# Design review: a nanobody against ribonuclease P protein component 1

The target was ribonuclease P protein component 1 from Candidatus Bathyarchaeota.

Target sequence: MKNISHILQDEFIGLDVKVVKSTNPSCVNLRGRVIDETKNTFRIICKDGEEKVLIKENCVFHFTLLDKTIIEVDGKVLIGRPEDRVKKMIRRRW

Starting nanobody, numbered sequentially rather than by an antibody scheme: EVQLVESGGGVVQPGGSLRLSCAASGSTSGIFLMYWYRQAAGIERELIATIFGEDDPNYVDSVKGRFTISRDNSENTMYLQMNSLRAEDTGLYYCAARTFEGGKPDLYWGQGTLVTVSS

Folding the sequences together gives this model.
């Protein structure tokens, strides 16, 4: 079982995602697959084939991991790209 | 790479039923969205149904209540059950699949299977 700090360092591109809470009500219950990530956003392909951009800090997500485990993650903890999150975590030594 | 093969098309009378199959082969583990489209003569190909993951179907209004999309992931096969068929359902039916592999989403198409509804 991965601990939460490893999950935050992992790349989310390729994972199935569901928005379970959002400050934008139109985003709630959106489902798709993450195809790209920026500092503040995820880009997903939705079930109708449309791409949508989700603002990380506005949302709480469910991600489905490769072993089918579903995790709930507040998007505020995902700010930054994976490589930058790894650098940020290292710089917060102790 | 994904290959898709449709089957189950044929000639059927109005009011009849057909079940179409779309068998997927190749690198199928990345498939997360599958589609059925149809194309009548002289008309652009139109989307009629999708299934996200294993069990999240969506339909356009013209087929709701008559058509049912389903997916059997253990056999990598998608189905379209078509009931109460009408002449306007005649056309070439295609399946499509969206994958995510190597960081880029790809869209793959089958070759189509012909459905003819005539008396």
């Amino acid at each position: 079982m991965k601990n939460i700090s490893h999950i935050l360092q992992d790349e989310f591109i390729g994972l199935d995602v569901k928005v379970v809470k959002s400050t934008n009500p139109s985003c709630v219950n959106l489902r798709g697959r993450v195809i790209d990530e920026t500092k503040n956003t995820f880009r997903i392909i939705c079930k109708d084939g449309e791409e949508k951009v989700l603002i990380k800090e506005n949302c709480v997500f469910h991600f489905t991991l490769l072993d089918k485990t579903i995790i709930e993650v507040d998007g505020k903890v995902l700010i930054g790209r994976p490589e930058d999150r790894v650098k940020k975590m290292i710089r917060r030594r102790w | 790479e994904v290959q898709l093969v449709e089957s189950g098309g044929g000639v059927v009378q109005p009011g009849g039923s057909l079940r179409l199959s779309c068998a997927a082969s190749g690198s199928t583990s990345g498939i997360f969205l599958m589609y059925w489209y149809r194309q009548a003569a002289g008309i652009e190909r139109e989307l009629i149904a999708t299934i996200f993951g294993e069990d999240d179907p969506n339909y356009v209004d013209s087929v709701k209540g008559r058509f049912t999309i389903s997916r059997d992931n253990s056999e990598n096969t998608m189905y379209l059950q078509m009931n109460s068929l009408r002449a306007e359902d005649t056309g070439l039916y295609y399946c499509a699949a969206r994958t995510f592999e190597g960081g880029k989403p790809d869209l793959y198409w089958g070759q189509g299977t012909l459905v003819t509804v005539s008396s």

All structures and binding effects described here were computed, and only experiments could confirm them.

## The binder's CDR loops

The first candidate combined F32I in CDR1 with D56L in CDR2. The starting nanobody, which served as the template, could not be placed reliably on the target, so neither original residue had known contacts. The pair was predicted to diminish binding. This candidate had no dependable placement either, leaving the decline unexplained, and it was set aside.

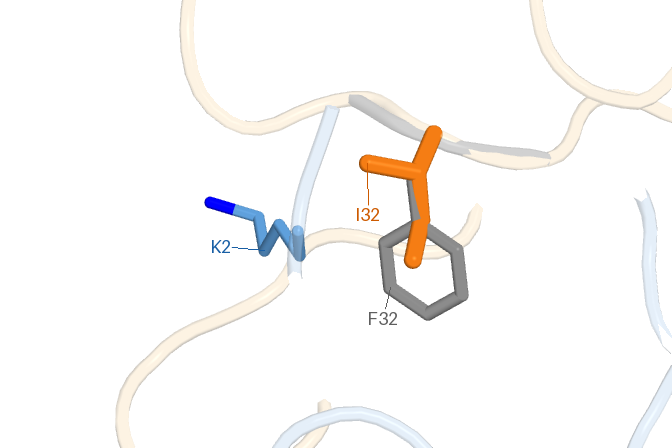
F32I near target K2, with the old binder overlaid on the new pose, the old side chain in gray, the new one in orange and target residues in blue. Here and below, any dashes link polar atoms that lie close in one sampled model; the text counts only contacts that most of the models share.

G102N and G103R replaced two adjacent CDR3 glycines, whose contacts were likewise unknown. This candidate was expected to be a far stronger binder and became the template. It adopted a defined pose in which R103 formed a salt bridge with target E11 and lay against target I13, while N102 made no lasting contact. Arginine plausibly suited an acid beside a hydrophobic residue, although removing two glycines may also have stiffened the loop.

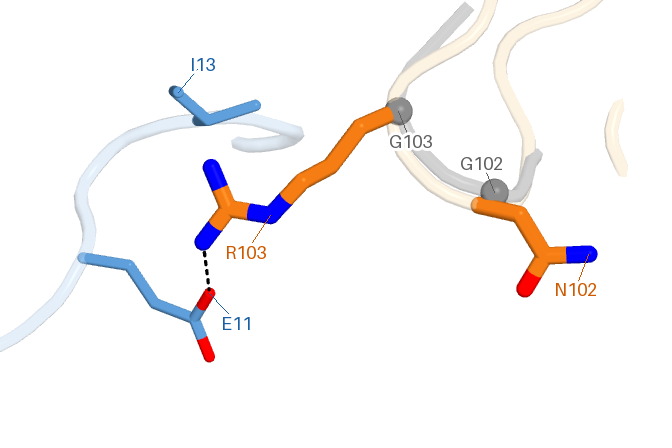
G103R and G102N with target E11 and I13.

Next came T50H in CDR2 and R98Y in CDR3. T50 had hydrogen-bonded to the backbone of target K47, and R98 had rested on target I45. The combination was computed to be highly unfavorable, and the template was kept. No reliable pose remained. A ring may have fitted poorly at either site, but the two effects could not be separated.

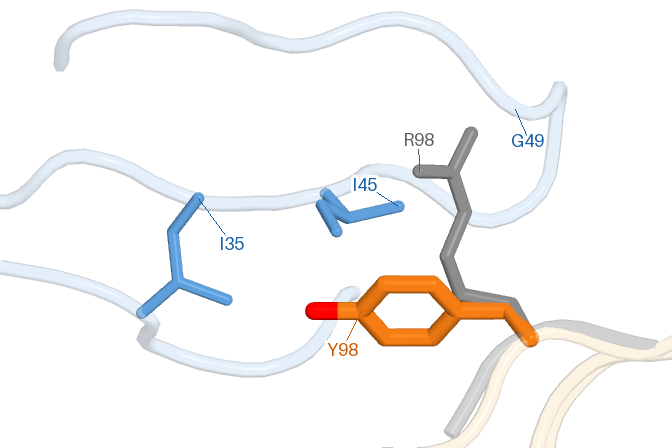
R98Y overlaid on the template's pose, with target I35, I45 and G49.

F32Y was paired with R103G, which restored a starting glycine. F32 had packed against target R33 and I45, while R103 had engaged target E11 and I13. These replacements were predicted to diminish binding greatly and were dropped. The binder lost its defined placement despite retaining N102. Removal of the salt bridge was a likely cause, though the tyrosine could have contributed.

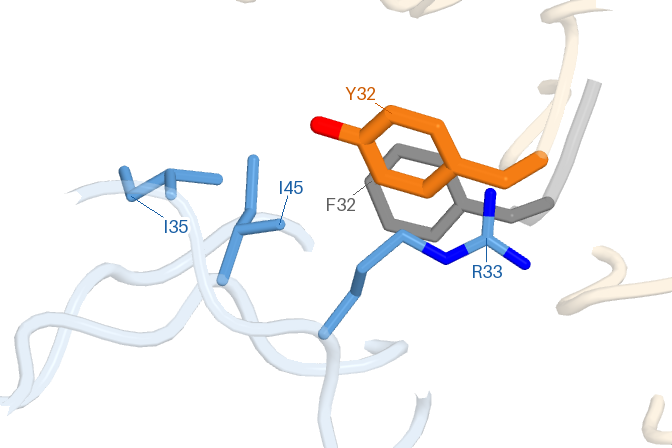
F32Y with target R33, I35 and I45.

## The target surface around R33, I35 and I45

F52L and F100M exchanged two aromatic rings for aliphatic side chains. In CDR2, F52 had covered target D16, R31, G32 and K47, and in CDR3, F100 had covered target I13, G14, R33 and I35. The candidate was expected to be a much weaker binder and was not retained. It could not be positioned with confidence, perhaps because two broad packing surfaces had changed shape at once.

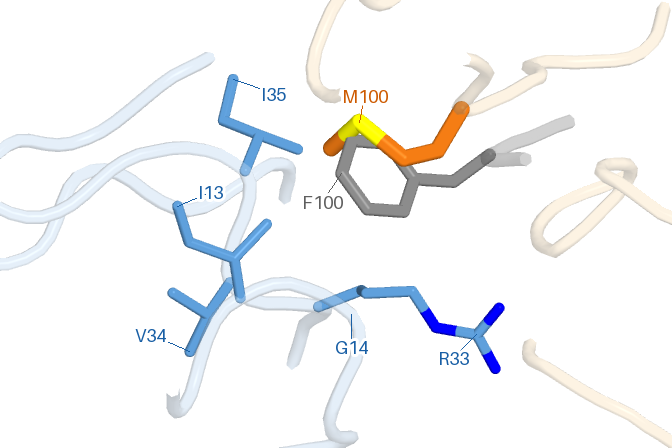
F100M with target I13, G14, R33, V34 and I35.

Another candidate carried Y35Q and F100Q. The binder's Y35, in CDR1, had leaned on target G49, and F100 had occupied the patch around target I13 and I35. The pair was computed to be unfavorable, so the template stood. In a shifted pose, Q35 only grazed target G49 and Q100 packed against target G14 alone. R98 gained a salt bridge with target E51, but T50 lost its hydrogen bond to the target K47 backbone. The polar glutamines probably could not replace the packing supplied by the rings.

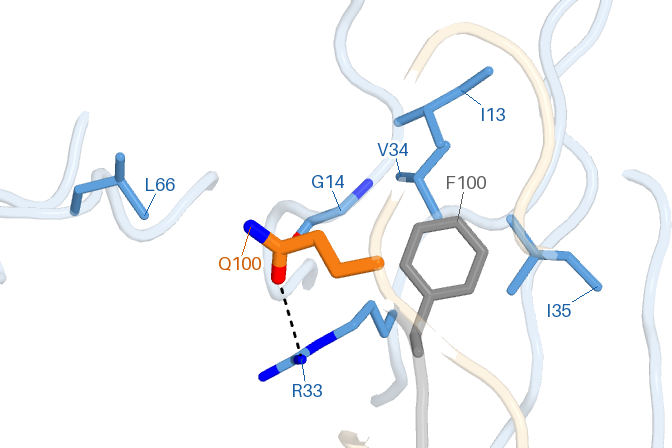
F100Q with target I13, G14, R33, V34, I35 and L66.

P105S altered a CDR3 proline that had just brushed target I45. This single replacement was predicted to boost binding and entered the template. Serine touched the same residue just as lightly, so the contacts did not explain the gain. Releasing proline's backbone constraint may have let the loop settle more comfortably.

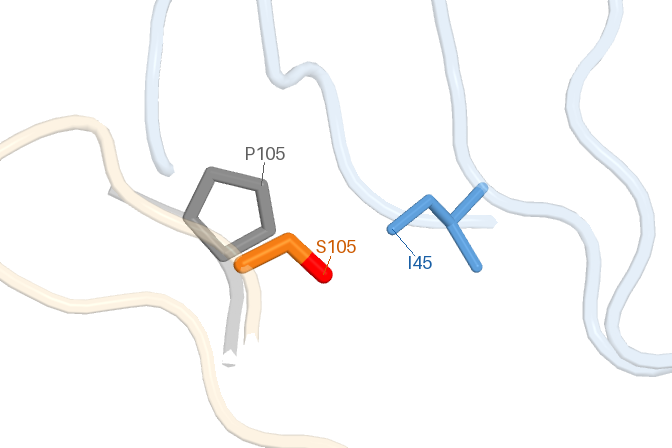
P105S beside target I45.

F32Y returned, now with F52H. F32 had contacted target R33 and I45, and F52 had spanned target D16, R31, G32 and K47. Predicted binding was essentially unchanged, and the template stayed. Y32 kept both partners, whereas H52 retained only target K47. As the pose moved, D56 lost its salt bridge with target R31 and R98 gained one with target E51, so gains may have offset losses. The tolerance of Y32 here also pointed toward R103G as the main problem in their earlier pairing.

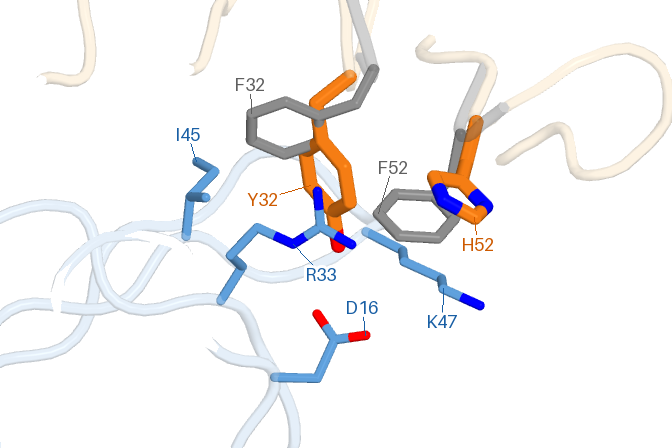
F52H and F32Y with target D16, R33, I45 and K47, the old binder overlaid on the new pose.

F32Y was then combined with L33E and F100W. F32 had sat on target R33 and I45, its CDR1 neighbor L33 on target K47, and F100 on target I13, G14, R33 and I35. Together the replacements were computed to be strongly unfavorable, and none was kept. No trustworthy pose emerged. Since Y32 had been accommodated once, the new charge at 33 and the bulk of tryptophan were the likelier causes.

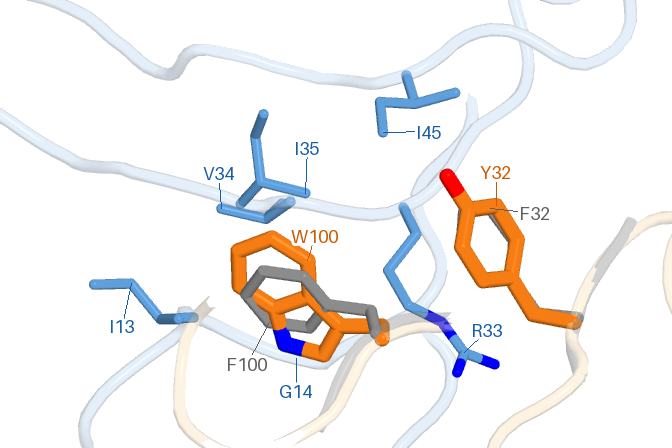
F100W and F32Y overlaid on the template's pose, with target I13, G14, R33, V34, I35 and I45.

## CDR2 at target K47 and CDR3 at target I35

F52Y, D56M and P57G all fell in CDR2. F52 had packed between target D16, R31, G32 and K47, D56 had formed salt bridges with target R31 and K47, and the P57 backbone had hydrogen-bonded to that same lysine. The set was predicted to diminish binding sharply and was discarded. Y52 added hydrogen bonds to target D16 and the backbone of target G32 and R33, and the binder's D55 picked up a salt bridge with target K47. However, M56 and G57 made no persistent contact. The new polar bonds apparently did not repay those lost.

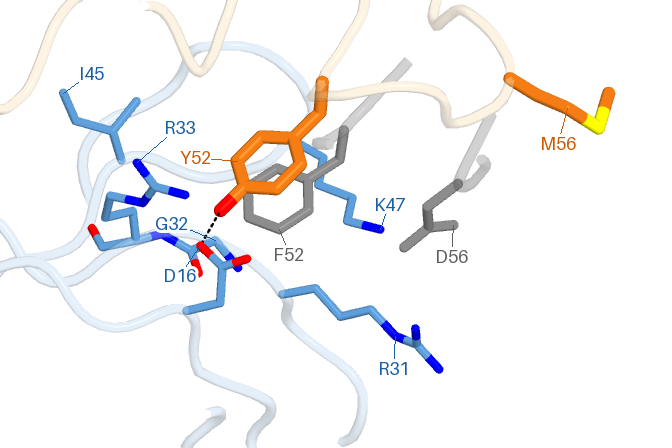
F52Y and D56M with target D16, R31, G32, R33, I45 and K47.

In CDR3, R98N, F100L and E101I were introduced together. R98 had touched target I45, F100 had covered target I13, G14, R33 and I35, and E101 had lacked a stable partner. Expected to be a stronger binder, this candidate became the template. N98 still met target I45, L100 held target I13, R33 and I35, and I101 remained unengaged. Elsewhere, F32 reached target I35, T50 reached target D48 and F52 reached target R33, while contacts with target R31 and the packing of L33 on target K47 were lost. Smaller side chains may have let the binder seat differently, but no single replacement could be credited.

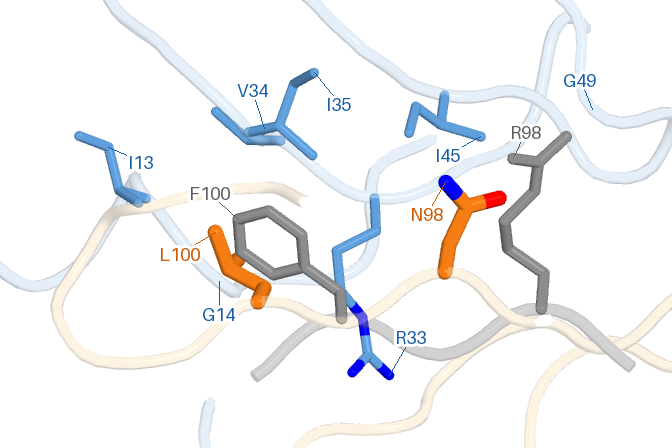
F100L and R98N with target I13, G14, R33, V34, I35, I45 and G49.

L33D, T50S and D56Q changed residues surrounding target K47. L33 had skimmed target I45, C46, K47 and G49, T50 had bonded to the lysine's backbone and touched target D48, and D56 had paired with the lysine's charge. The trio was computed to be very unfavorable and was left behind. The pose became indeterminate. Plausible causes included the missing salt bridge and an aspartate placed near the acidic target D48.

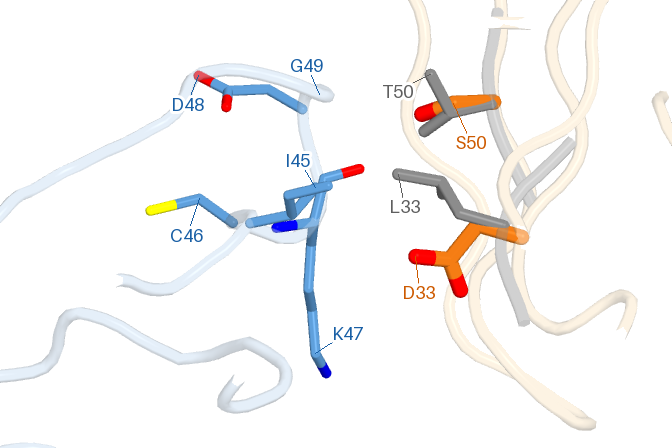
L33D and T50S overlaid on the template's pose, with target I45, C46, K47, D48 and G49.

The following candidate contained N98S, I101E and S105V. In the template, N98 had lain against target I45 and S105 against target I35, while I101 had no regular contact. These replacements were predicted to diminish binding and were not adopted. V105 still met target I35, but neither S98 nor E101 engaged the target. F32 also lost target I35, and T50 lost target D48. Serine may have been too short at 98, although the other replacements could also have disturbed the fit.

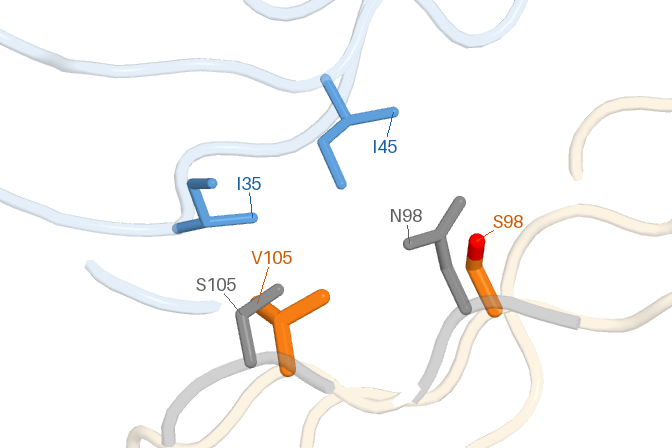
S105V and N98S with target I35 and I45.

## CDR1 and the target's isoleucine patch

L33G removed a binder side chain that had made only glancing contact with target I45, C46, K47 and G49. The candidate was expected to be a far weaker binder, and leucine was retained. No reliable placement was found. Such light contacts hardly explained so large an effect, which suggested that leucine supported the shape of CDR1 or that glycine made the loop too mobile.

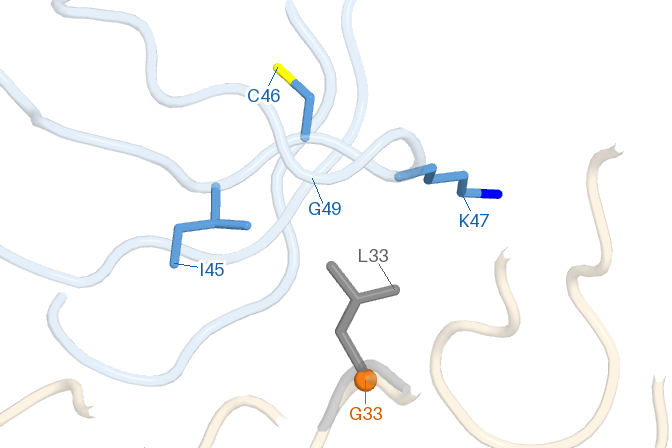
L33G overlaid on the template's pose, with target I45, C46, K47 and G49.

L100Y put a ring where leucine had packed against target I13, R33 and I35. It was computed to be highly unfavorable, leaving the template unchanged. Y100 contacted target I13, G14 and I35, but not target R33. Contacts with target R31 returned, while F32 lost target I35 and N98 lost target I45. Phenylalanine had served here in earlier templates, so tyrosine's hydroxyl, or a ring's bulk in the revised loop, may have spoiled the seating.

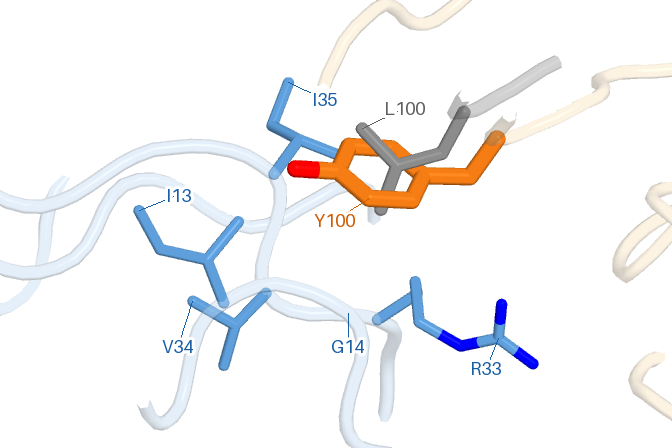
L100Y with target I13, G14, R33, V34 and I35.

L100E introduced an acid at the same site between target I13, R33 and I35. This replacement was predicted to diminish binding severely and was rejected. The binder no longer had a well-defined pose. Burying a charge between two isoleucines probably cost more than the nearby target R33 could repay.

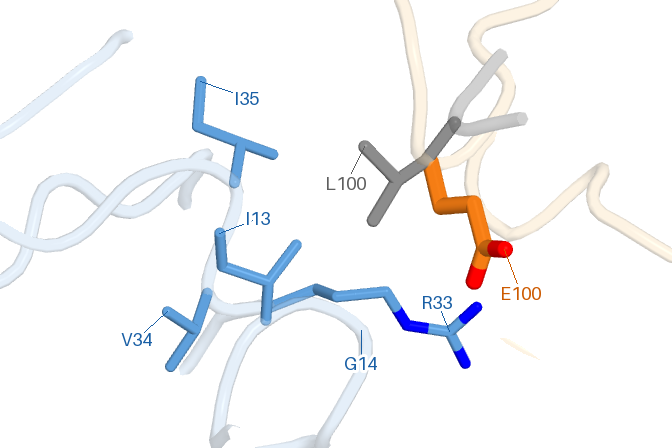
L100E with target I13, G14, R33, V34 and I35.

Y35N in CDR1 was combined with N58L in CDR2. The binder's Y35 had rested on target G49, and N58 had scarcely reached target D48. A much weaker binder was expected from this pair, and the template remained. The candidate could not be placed dependably. As with Y35Q, losing a flat ring against the target glycine may have mattered, but neither replacement at 35 was examined alone.

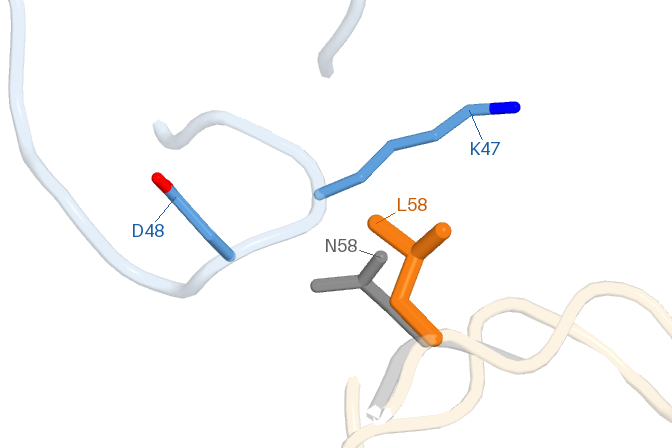
N58L overlaid on the template's pose, with target K47 and D48.

F32Q replaced the CDR1 ring that had bridged target R33, I35 and I45. The change was computed to be strongly unfavorable and was not carried forward. No credible pose survived. Glutamine probably lacked the broad nonpolar face that phenylalanine, and in one candidate tyrosine, had presented to this patch.

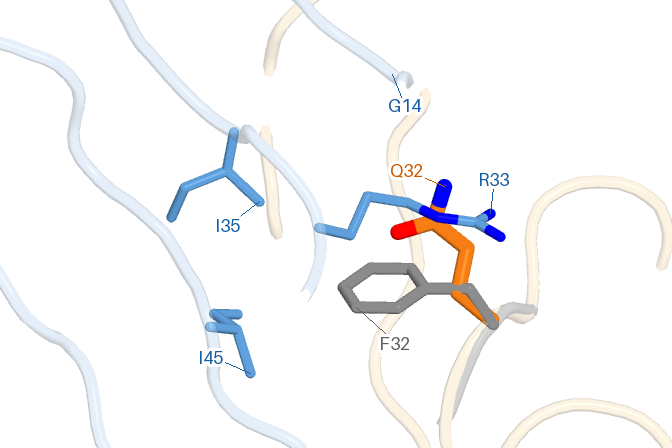
F32Q overlaid on the template's pose, with target G14, R33, I35 and I45.

## The interface as a whole

The best design carried R98N, F100L, E101I, G102N, G103R and P105S. It was expected to be a far stronger binder than the starting nanobody, although its interface was predicted with only moderate confidence.

Best design: EVQLVESGGGVVQPGGSLRLSCAASGSTSGIFLMYWYRQAAGIERELIATIFGEDDPNYVDSVKGRFTISRDNSENTMYLQMNSLRAEDTGLYYCAANTLINRKSDLYWGQGTLVTVSS

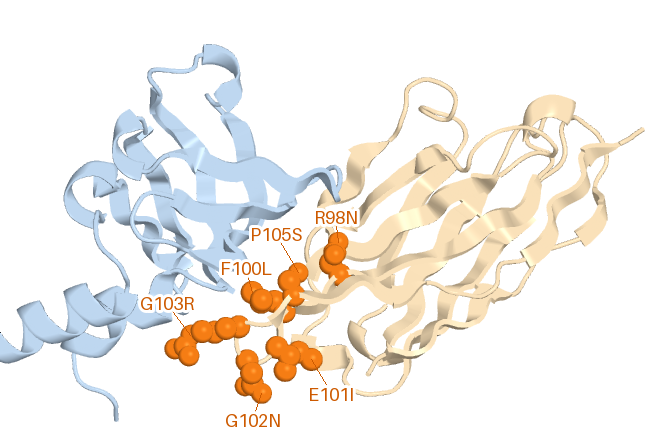
The whole complex, with the target in pale blue, the binder in pale orange and side chains that differ from the start as orange spheres.

The predictions favored nonpolar cover over target I13, I35, I45 and the adjoining R33, supplied by an aromatic ring at binder position 32 and leucine at 100, with N98 and S105 alongside. They also favored arginine at 103, which lay on target I13 and paired with a nearby acid, target E11 at first and D10 in the best design.

Around the target loop at K47, the favored binder offered threonine at 50 for a backbone hydrogen bond, phenylalanine at 52 for broad packing, aspartate at 56 for a salt bridge and tyrosine at 35 against target G49. Those preferences were less certain because they came from combined replacements.

The clearest things to avoid, each predicted to diminish binding greatly on its own, were glutamine at binder position 32, glycine at 33, and tyrosine or glutamate at 100. The predictions also favored leaving the binder's L33 in place, light as its contacts were, and preserving the CDR2 contacts with target K47 rather than trading them for new hydrogen bonds.